# Shaping a minibinder against a SUKH-1 protein

A glutamate on a strand, just beyond two consecutive glycines, marks this site on an SMI1/KNR4 family (SUKH-1) protein from Flavobacteriaceae. A 65-residue minibinder lays two helices across it.

Target sequence: MIQFEIENELITQEELEEFEQQLDGLKLPEDYKAHMLKYNGGITIEDYICGDNENIKFMYFLPIKYGSDTMENSLIAREDVLPINDIYIGAVRGGELCMSLGENNGSIYVFYSDGERIDLASSFTEFINGLSLM

Starting binder: DDDDDRELIRYLSELADAVYDFAQRFINDDDDVDSGTRRRLRRFIREPYQLARKLIRKLLREARR

Structure prediction before any mutation:
């Protein structure tokens, strides 16, 4: 339903697998991988809020390999900040969009610089389906 | 010092939001701009915002050290 715009060079399956190997044995959810193969990040033309949270405006997903701010750069940035099995995947207005891997595989939350966390969805698909046009 | 670092990072995040919001309103409110040009301008202002978020994540890690 929602149309994402492609901003960066698309990745191949092999490039996605190379990134996944950097996750120390953790695996990306299959629905997230499908999105990344199609869009490699992505932005929306319209403004969307996350679920019923009018204060949480979706901005973008981070690309892999190609771009000025990548998933690879974010792996370094998460150290000592996020729980060990969590990664950054994008941004909302004012905050970082994060995904838990491991036992909570694919759950999505917002992380703010003051340490506040807001849980948004139990999976990438649920997150996408919860985006509402402003 | 930790409180000061978090306050600076929050200020930088709010500043990035405000700059992006201000620029986006000009783009959205200008009736003389066609939809294709408006889309290109939105992409143009988003790139500095992404770089600001990259810096904020780096600063947050350094503050947590």
């Amino acid at each position: 339903m929602i149309q994402f715009e492609i901003e960066n060079e698309l990745i191949t399956q092999e490039e996605l697998e190379e990134f996944e190997q950097q996750l120390d044995g953790l695996k990306l959810p299959e629905d997230y991988k499908a999105h990344m193969l199609k869009y490699n990040g992505g932005i929306t033309i319209e403004d969307y809020i996350c679920g019923d949270n009018e204060n949480i405006k979706f901005m973008y997903f981070l690309p892999i390999k190609y771009g000025s701010d990548t998933m690879e750069n974010s792996l370094i940035a998460r150290e000592d900040v996020l729980p060990i099995n969590d990664i950054y995947i994008g941004a909302v207005r004012g905050g970082e969009l994060c995904m838990s891997l491991g036992e909570n595989n694919g759950s999505i939350y917002v992380f703010y610089s003051d340490g506040e966390r807001i849980d948004l969805a139990s999976s990438f698909t649920e997150f996408i389906n919860g985006l509402s046009l402003m | 010092d930790d409180d000061d670092d978090r306050e600076l990072i929050r200020y930088l995040s709010e500043l990035a939001d405000a700059v992006y919001d201000f620029a986006q309103r000009f783009i959205n409110d200008d009736d003389d701009v066609d939809s294709g040009t408006r889309r290109r301008l939105r992409r143009f202002i988003r790139e500095p915002y992404q770089l600001a978020r990259k810096l904020i994540r780096k600063l947050l890690r350094e503050a947590r050290r």

All structures and effects here come from computation, not from experiment. Each mutant is made from, and compared with, the best design so far.

## R6L + R46M + R57E

Binder Arg6 grazes target Ser113, while Arg46 pairs with target Glu7, and Arg57 with Asp69 and Glu96. What do leucine, methionine and glutamate do in their places?

Prediction: They greatly weaken binding. The binder shifts, and its Glu57 lies near target Glu96, probably turning attraction into repulsion. Met46 meets target Ile45 but has no salt bridge.

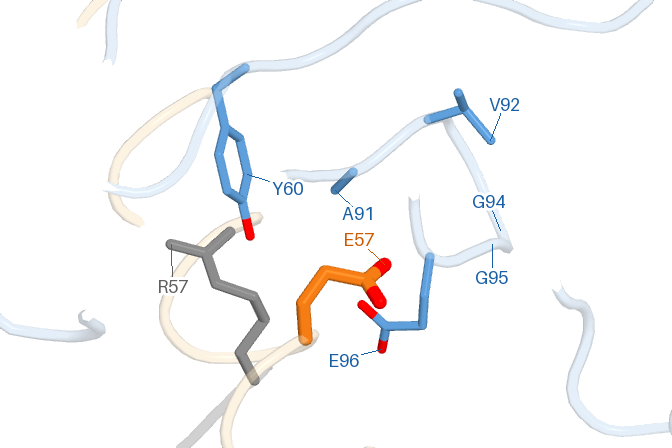
R57E near target Tyr60 and Glu96, with the old binder overlaid on the new pose (old side chain gray, new orange, target blue). Dashes in these pictures mark polar contacts in a single prediction; the text counts only contacts that most of the models share.

## Q24M + Y49L + L51I

Binder Gln24 hydrogen-bonds to target Lys57, Tyr49 touches target Met59 and the Gly94 backbone, and Leu51 skims target Ser68. What if all three are aliphatic?

Prediction: Binding is expected to weaken sharply. The binder cannot be placed reliably, so contacts offer no explanation.

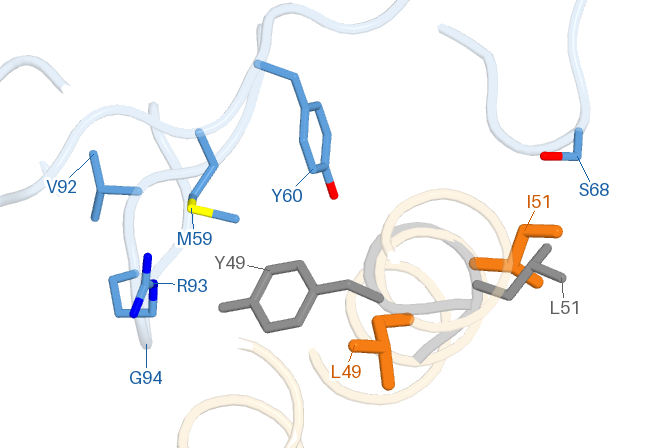
Y49L and L51I, overlaid on the earlier pose, near target Met59, Ser68 and Gly94.

## S13T + K54N

Binder Ser13 bonds to the target's Gly94 backbone, and Lys54 reaches target Ser68, Asp69 and Asn73. How do threonine and asparagine compare?

Prediction: The pair strengthens binding and is carried forward. Thr13 rests on target Gly94, Asn54 touches Asp69, and helix 1 gains contacts with target Tyr112 and Ser113. Threonine's methyl may suit the exposed glycine, though neither substitution is tested alone.

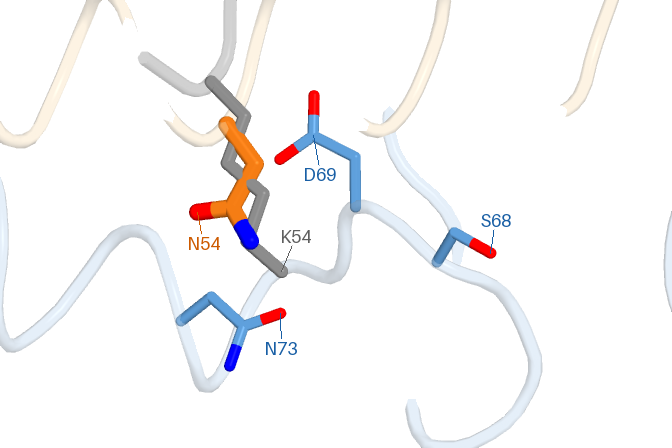
K54N beside target Ser68, Asp69 and Asn73.

## E47Q + R57Q

On helix 2, Glu47 brushes target Ser68, and Arg57 bridges target Asp69 and Glu96. What happens when both become glutamine?

Prediction: Binding is essentially unchanged, and the pair is not kept. Gln47 has no lasting partner. Gln57 touches target Tyr88 and hydrogen-bonds to Glu96, perhaps offsetting the lost charge pairs.

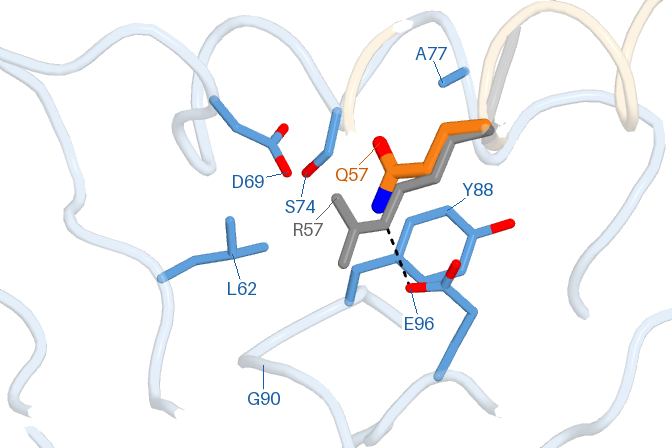
R57Q among target Asp69, Tyr88 and Glu96.

## D21E + L60S + R64Y

Binder Asp21 pairs with target Lys57 and Arg93, while Leu60 and Arg64, late in helix 2, share target Val81. What comes of glutamate, serine and tyrosine here?

Prediction: Together they strengthen binding, and all are kept. Glu21 retains both salt bridges and adds packing, while Ser60 makes little contact. Tyr64 covers target Val81, Phe111 and Ser113 and bonds to the Ser113 and Gly115 backbone. A ring with a hydroxyl plausibly suits this greasy patch with a polar rim.

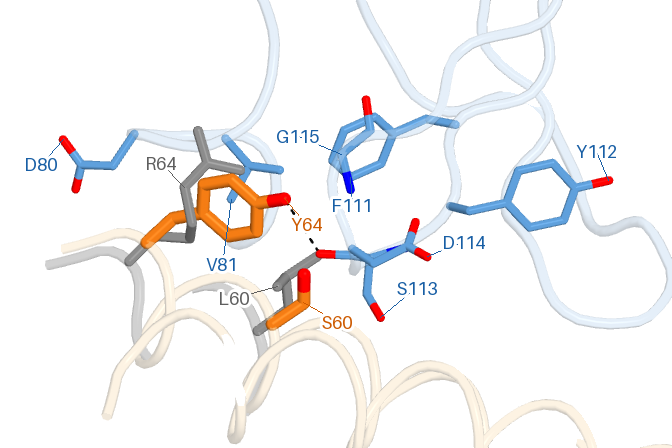
R64Y and L60S by target Val81, Phe111, Ser113 and Gly115.

## R6A + D17H

On helix 1, Arg6 makes a backbone hydrogen bond to target Ser113, and Asp17 bonds to the target's Gly94 backbone. How do alanine and histidine fare?

Prediction: This mutant weakens binding. Ala6 keeps its bond, but His17, now against target Lys57, Met59 and Arg93, loses the one to Gly94. Binder Glu21 also loses its bridge to Arg93, suggesting that the ring disturbs its neighbour.

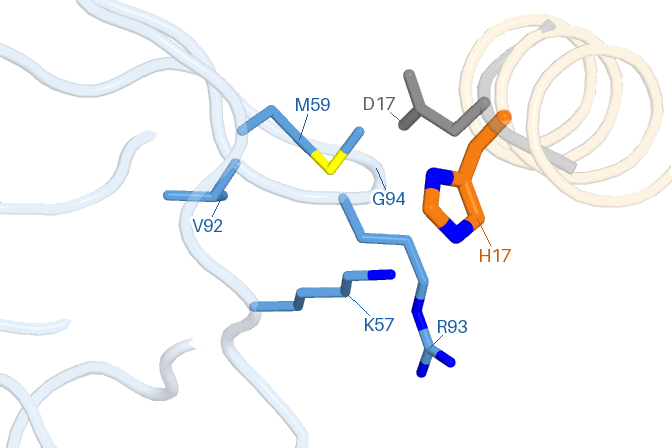
D17H near target Lys57, Met59, Arg93 and Gly94.

## R6N + E21Y + R39Y

Binder Arg6 bonds to target Ser113, Glu21 pairs with target Lys57 and Arg93, and Arg39 with target Glu5. What about an asparagine and two tyrosines?

Prediction: Weaker binding is expected. Asn6 holds on to Ser113, Tyr21 turns to target Asp47, and Tyr39 finds no stable contact. Removing salt bridges from both helices at once may be the cost.

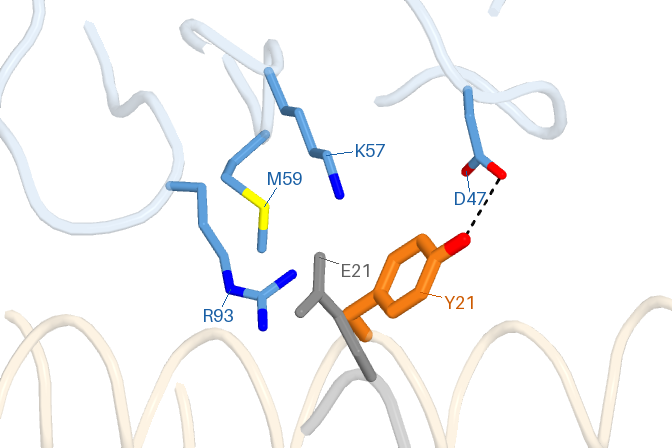
E21Y with target Asp47, Lys57 and Arg93.

## L51I + Y64L

Binder Leu51 lies against target Ser68, and Tyr64 spans the target's Val81 patch and nearby backbone. What do isoleucine and leucine change?

Prediction: They weaken binding. Ile51 scarcely reaches Ser68. Leu64 still covers target Val81 and Phe111 but lacks tyrosine's hydrogen bonds, so hydrophobic contact alone may be insufficient.

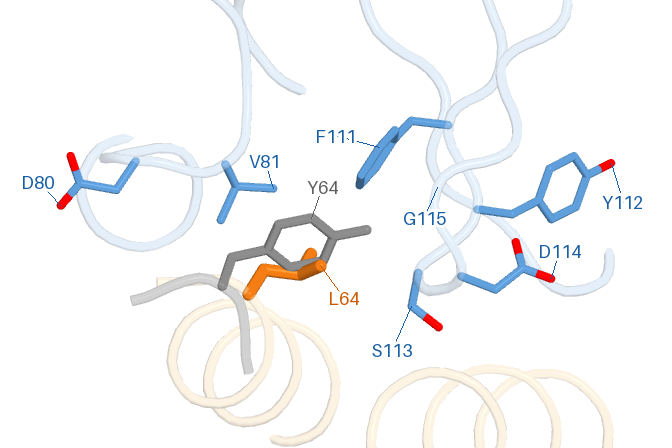
Y64L beside target Val81, Phe111 and Ser113.

## R39K + Q50E + N54A

Along helix 2, Arg39 pairs with target Glu5, Gln50 touches target Glu7 and Tyr60, and Asn54 meets target Asp69. What follows from lysine, glutamate and alanine?

Prediction: Binding stays level, and the mutant is set aside. Lys39 lets go of Glu5, Glu50 moves to target Ser68, and Ala54 still touches Asp69. The lost contacts seem to contribute little.

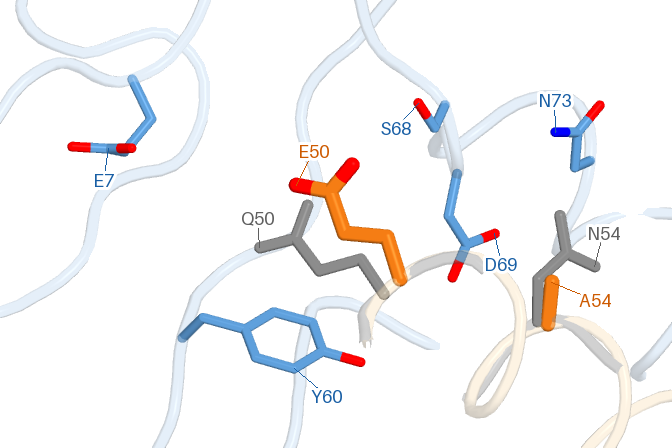
Q50E and N54A near target Glu7, Tyr60, Ser68 and Asp69.

## R39Q + E47V + R61Q

Binder Arg39 pairs with target Glu5, Glu47 skims target Ser68, and Arg61 bridges target Glu79 and Asp80. What if all three lose their charge?

Prediction: Binding hardly moves, and nothing is kept. Gln39 and Val47 make only glancing contact. Gln61 bonds to the target's Ile76 and Glu79 backbone, while binder Arg46 and Arg65 pick up Glu5 and Asp80, probably compensating.

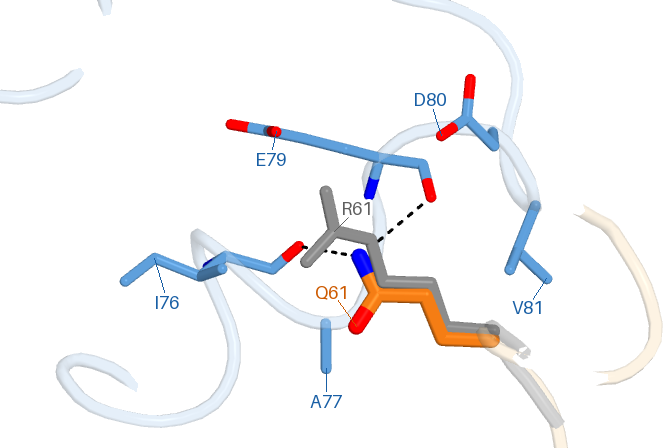
R61Q by target Ile76, Glu79 and Asp80.

## R6M + E21Y + R57Y

Binder Arg6 bonds to target Ser113, Glu21 pairs with target Lys57 and Arg93, and Arg57 with target Asp69 and Glu96. How do a methionine and two tyrosines perform?

Prediction: The combination greatly weakens binding. Met6 keeps the backbone bond, while Tyr21 bonds to target Asp47 and Tyr57 to Glu96. These neutral contacts apparently cannot replace two clusters of salt bridges.

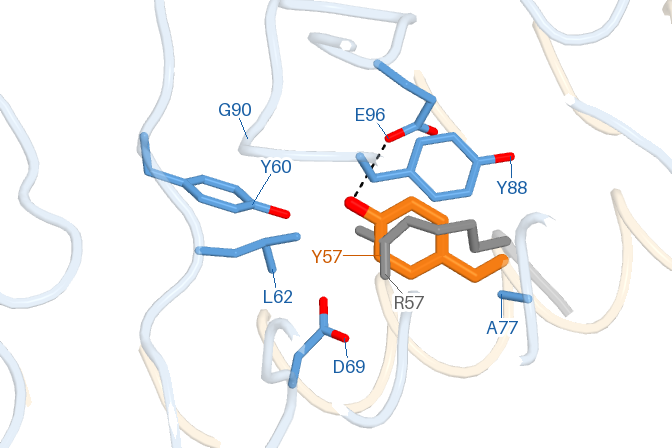
R57Y among target Asp69, Tyr88 and Glu96.

## R43K + Q50F + S60V

On helix 2, Arg43 and Gln50 hydrogen-bond to target Glu7, and Ser60 sits loosely by target Val81. What do lysine, phenylalanine and valine bring?

Prediction: Binding strengthens, making this the best design so far. Lys43 adds a salt bridge to Glu7, Phe50 lies against target Glu7, Ile43 and Tyr60, and Val60 meets target Val81 and Ser113. Fuller nonpolar packing and the new charge pair may both help.

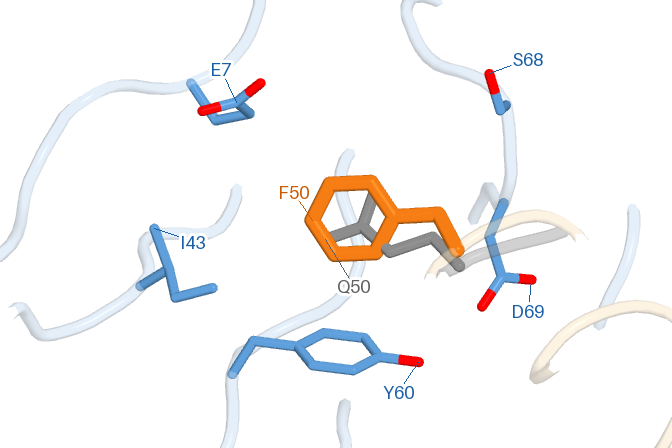
Q50F beside target Glu7, Ile43 and Tyr60.

## R46W + Y64N

Binder Arg46 bridges target Glu5 and Glu7, while Tyr64 covers target Val81, Phe111 and Ser113. What happens with tryptophan and asparagine?

Prediction: The pair weakens binding. Trp46 touches Glu7 without either salt bridge. Asn64 keeps Val81 and bonds to the target's Asp80 backbone, but seems too short to reach tyrosine's other partners.

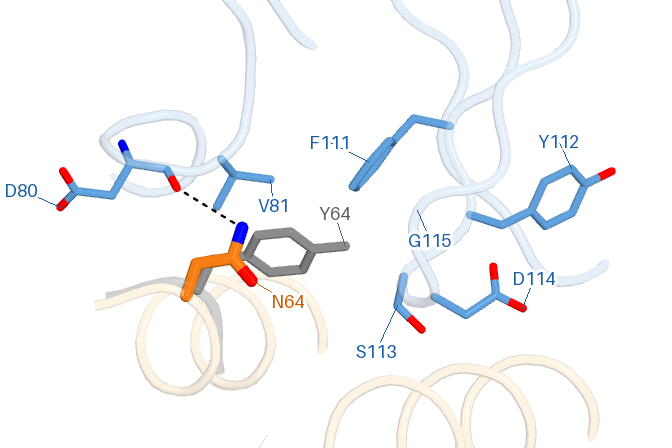
Y64N near target Asp80, Val81 and Phe111.

## E14H + F50R + R57I

Binder Glu14 touches target Gly94, Phe50 rests on target Ile43 and Tyr60, and Arg57 bridges target Asp69 and Glu96. How do histidine, arginine and isoleucine compare?

Prediction: Binding is about the same, so the earlier design stays. His14 adds contact with target Arg93, and Ile57 fits against target Ala77, Tyr88 and Glu96. A new bridge from Arg50 to target Glu7 may help balance those lost.

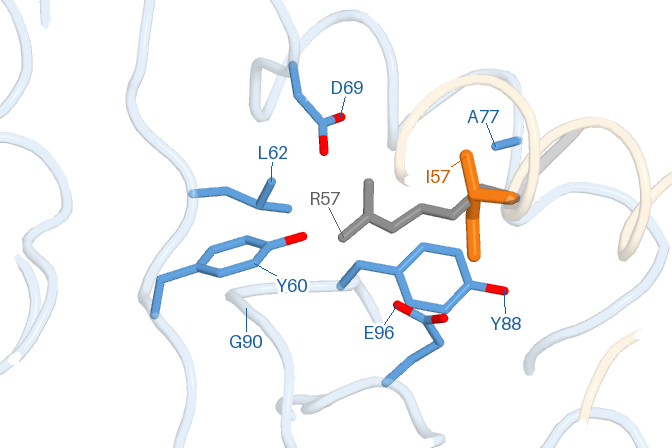
R57I among target Ala77, Tyr88 and Glu96.

## R10V + D17L + R25Y

On helix 1, Arg10 pairs with target Asp114 and Glu116, Asp17 bonds to target Gly94, and Arg25 pairs with target Asp47. What if valine, leucine and tyrosine replace them?

Prediction: Binding weakens severely. Val10 touches only target Ser113, Leu17 only target Arg93, and Tyr25 nothing consistently. This helix probably depends on its polar contacts, though their separate shares are unknown.

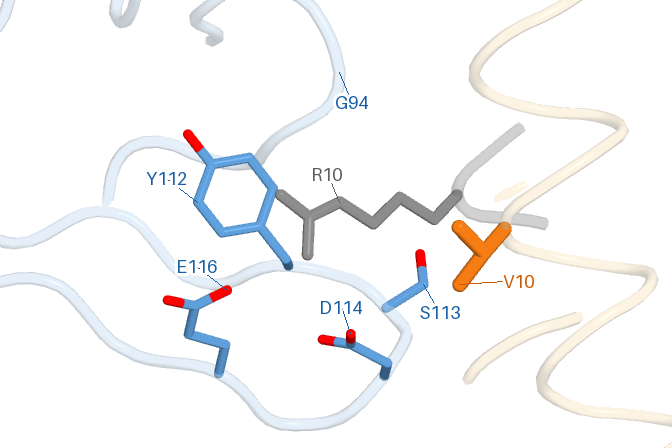
R10V by target Ser113, Asp114 and Glu116.

## T13M + R53M + R57S

Binder Thr13 rests on target Gly94. Arg53 and Arg57 share target Glu96, and Arg53 also bonds to the target's Val92 and Gly95 backbone. What do two methionines and a serine do?

Prediction: They greatly weaken binding. The binder moves, Met13 makes little contact, and Met53 lies on target Met59. Ser57 bonds to target Tyr60 and Glu96, but depriving that glutamate of both arginines is a likely cause.

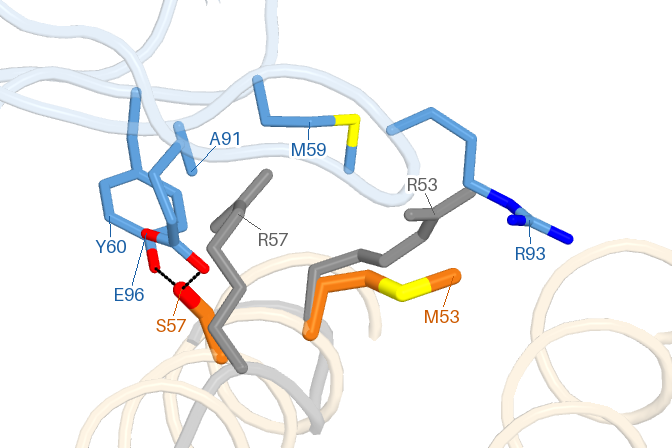
R57S and R53M near target Met59, Tyr60 and Glu96, with the old binder overlaid on the new pose.

## I9V + E21V + E47Y

Binder Ile9 touches target Ser113, Glu21 bridges target Lys57 and Arg93, and Glu47 bonds to target Ser68. What results from two valines and a tyrosine?

Prediction: Binding holds steady, and the mutant is not adopted. Val9 and Tyr47 keep their partners, while Val21 touches only target Met59. The Glu21 salt bridges appear dispensable in this setting.

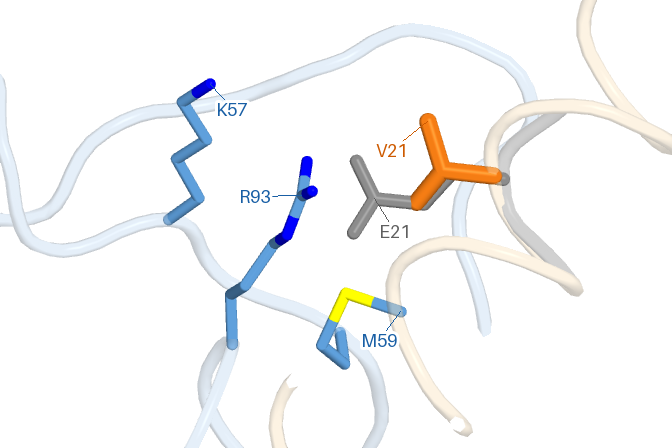
E21V beside target Lys57, Met59 and Arg93.

## What does this target want from a binder?

The best design overall carries S13T + D21E + R43K + Q50F + K54N + L60V + R64Y and is predicted to bind far more strongly than the start, with a confidently modelled interface.

Final binder: DDDDDRELIRYLTELADAVYEFAQRFINDDDDVDSGTRRRLRKFIREPYFLARNLIRKLVREAYR

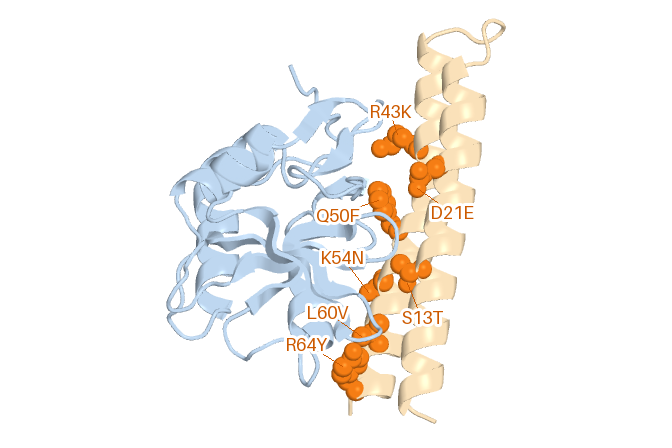
The final complex, with the target pale blue, the binder pale orange and substituted side chains as orange spheres.

Substitutions always came in groups, so individual roles are inferred. On binder helix 2, the predictions favor positive side chains facing target acids: Arg53 and Arg57 at Glu96, and Lys43 and Arg46 at Glu7. They also favor nonpolar packing from Phe50 and Val60, and a tyrosine at 64 that both packs and hydrogen-bonds. On helix 1, they favor Arg10 by target Asp114 and Glu116, compact Thr13 and Asp17 against target Gly94, and Glu21 by target Lys57 and Arg93.

Binder positions 39, 47, 50 and 61 tolerate some change, as do 57 (glutamine or isoleucine) and 21 (valine). The predictions disfavor an acid at 57, removing Arg53 and Arg57 together, tyrosine at 21, bulkier residues at 17, hydrophobic replacements for Arg10 or Arg46, and smaller side chains at 64.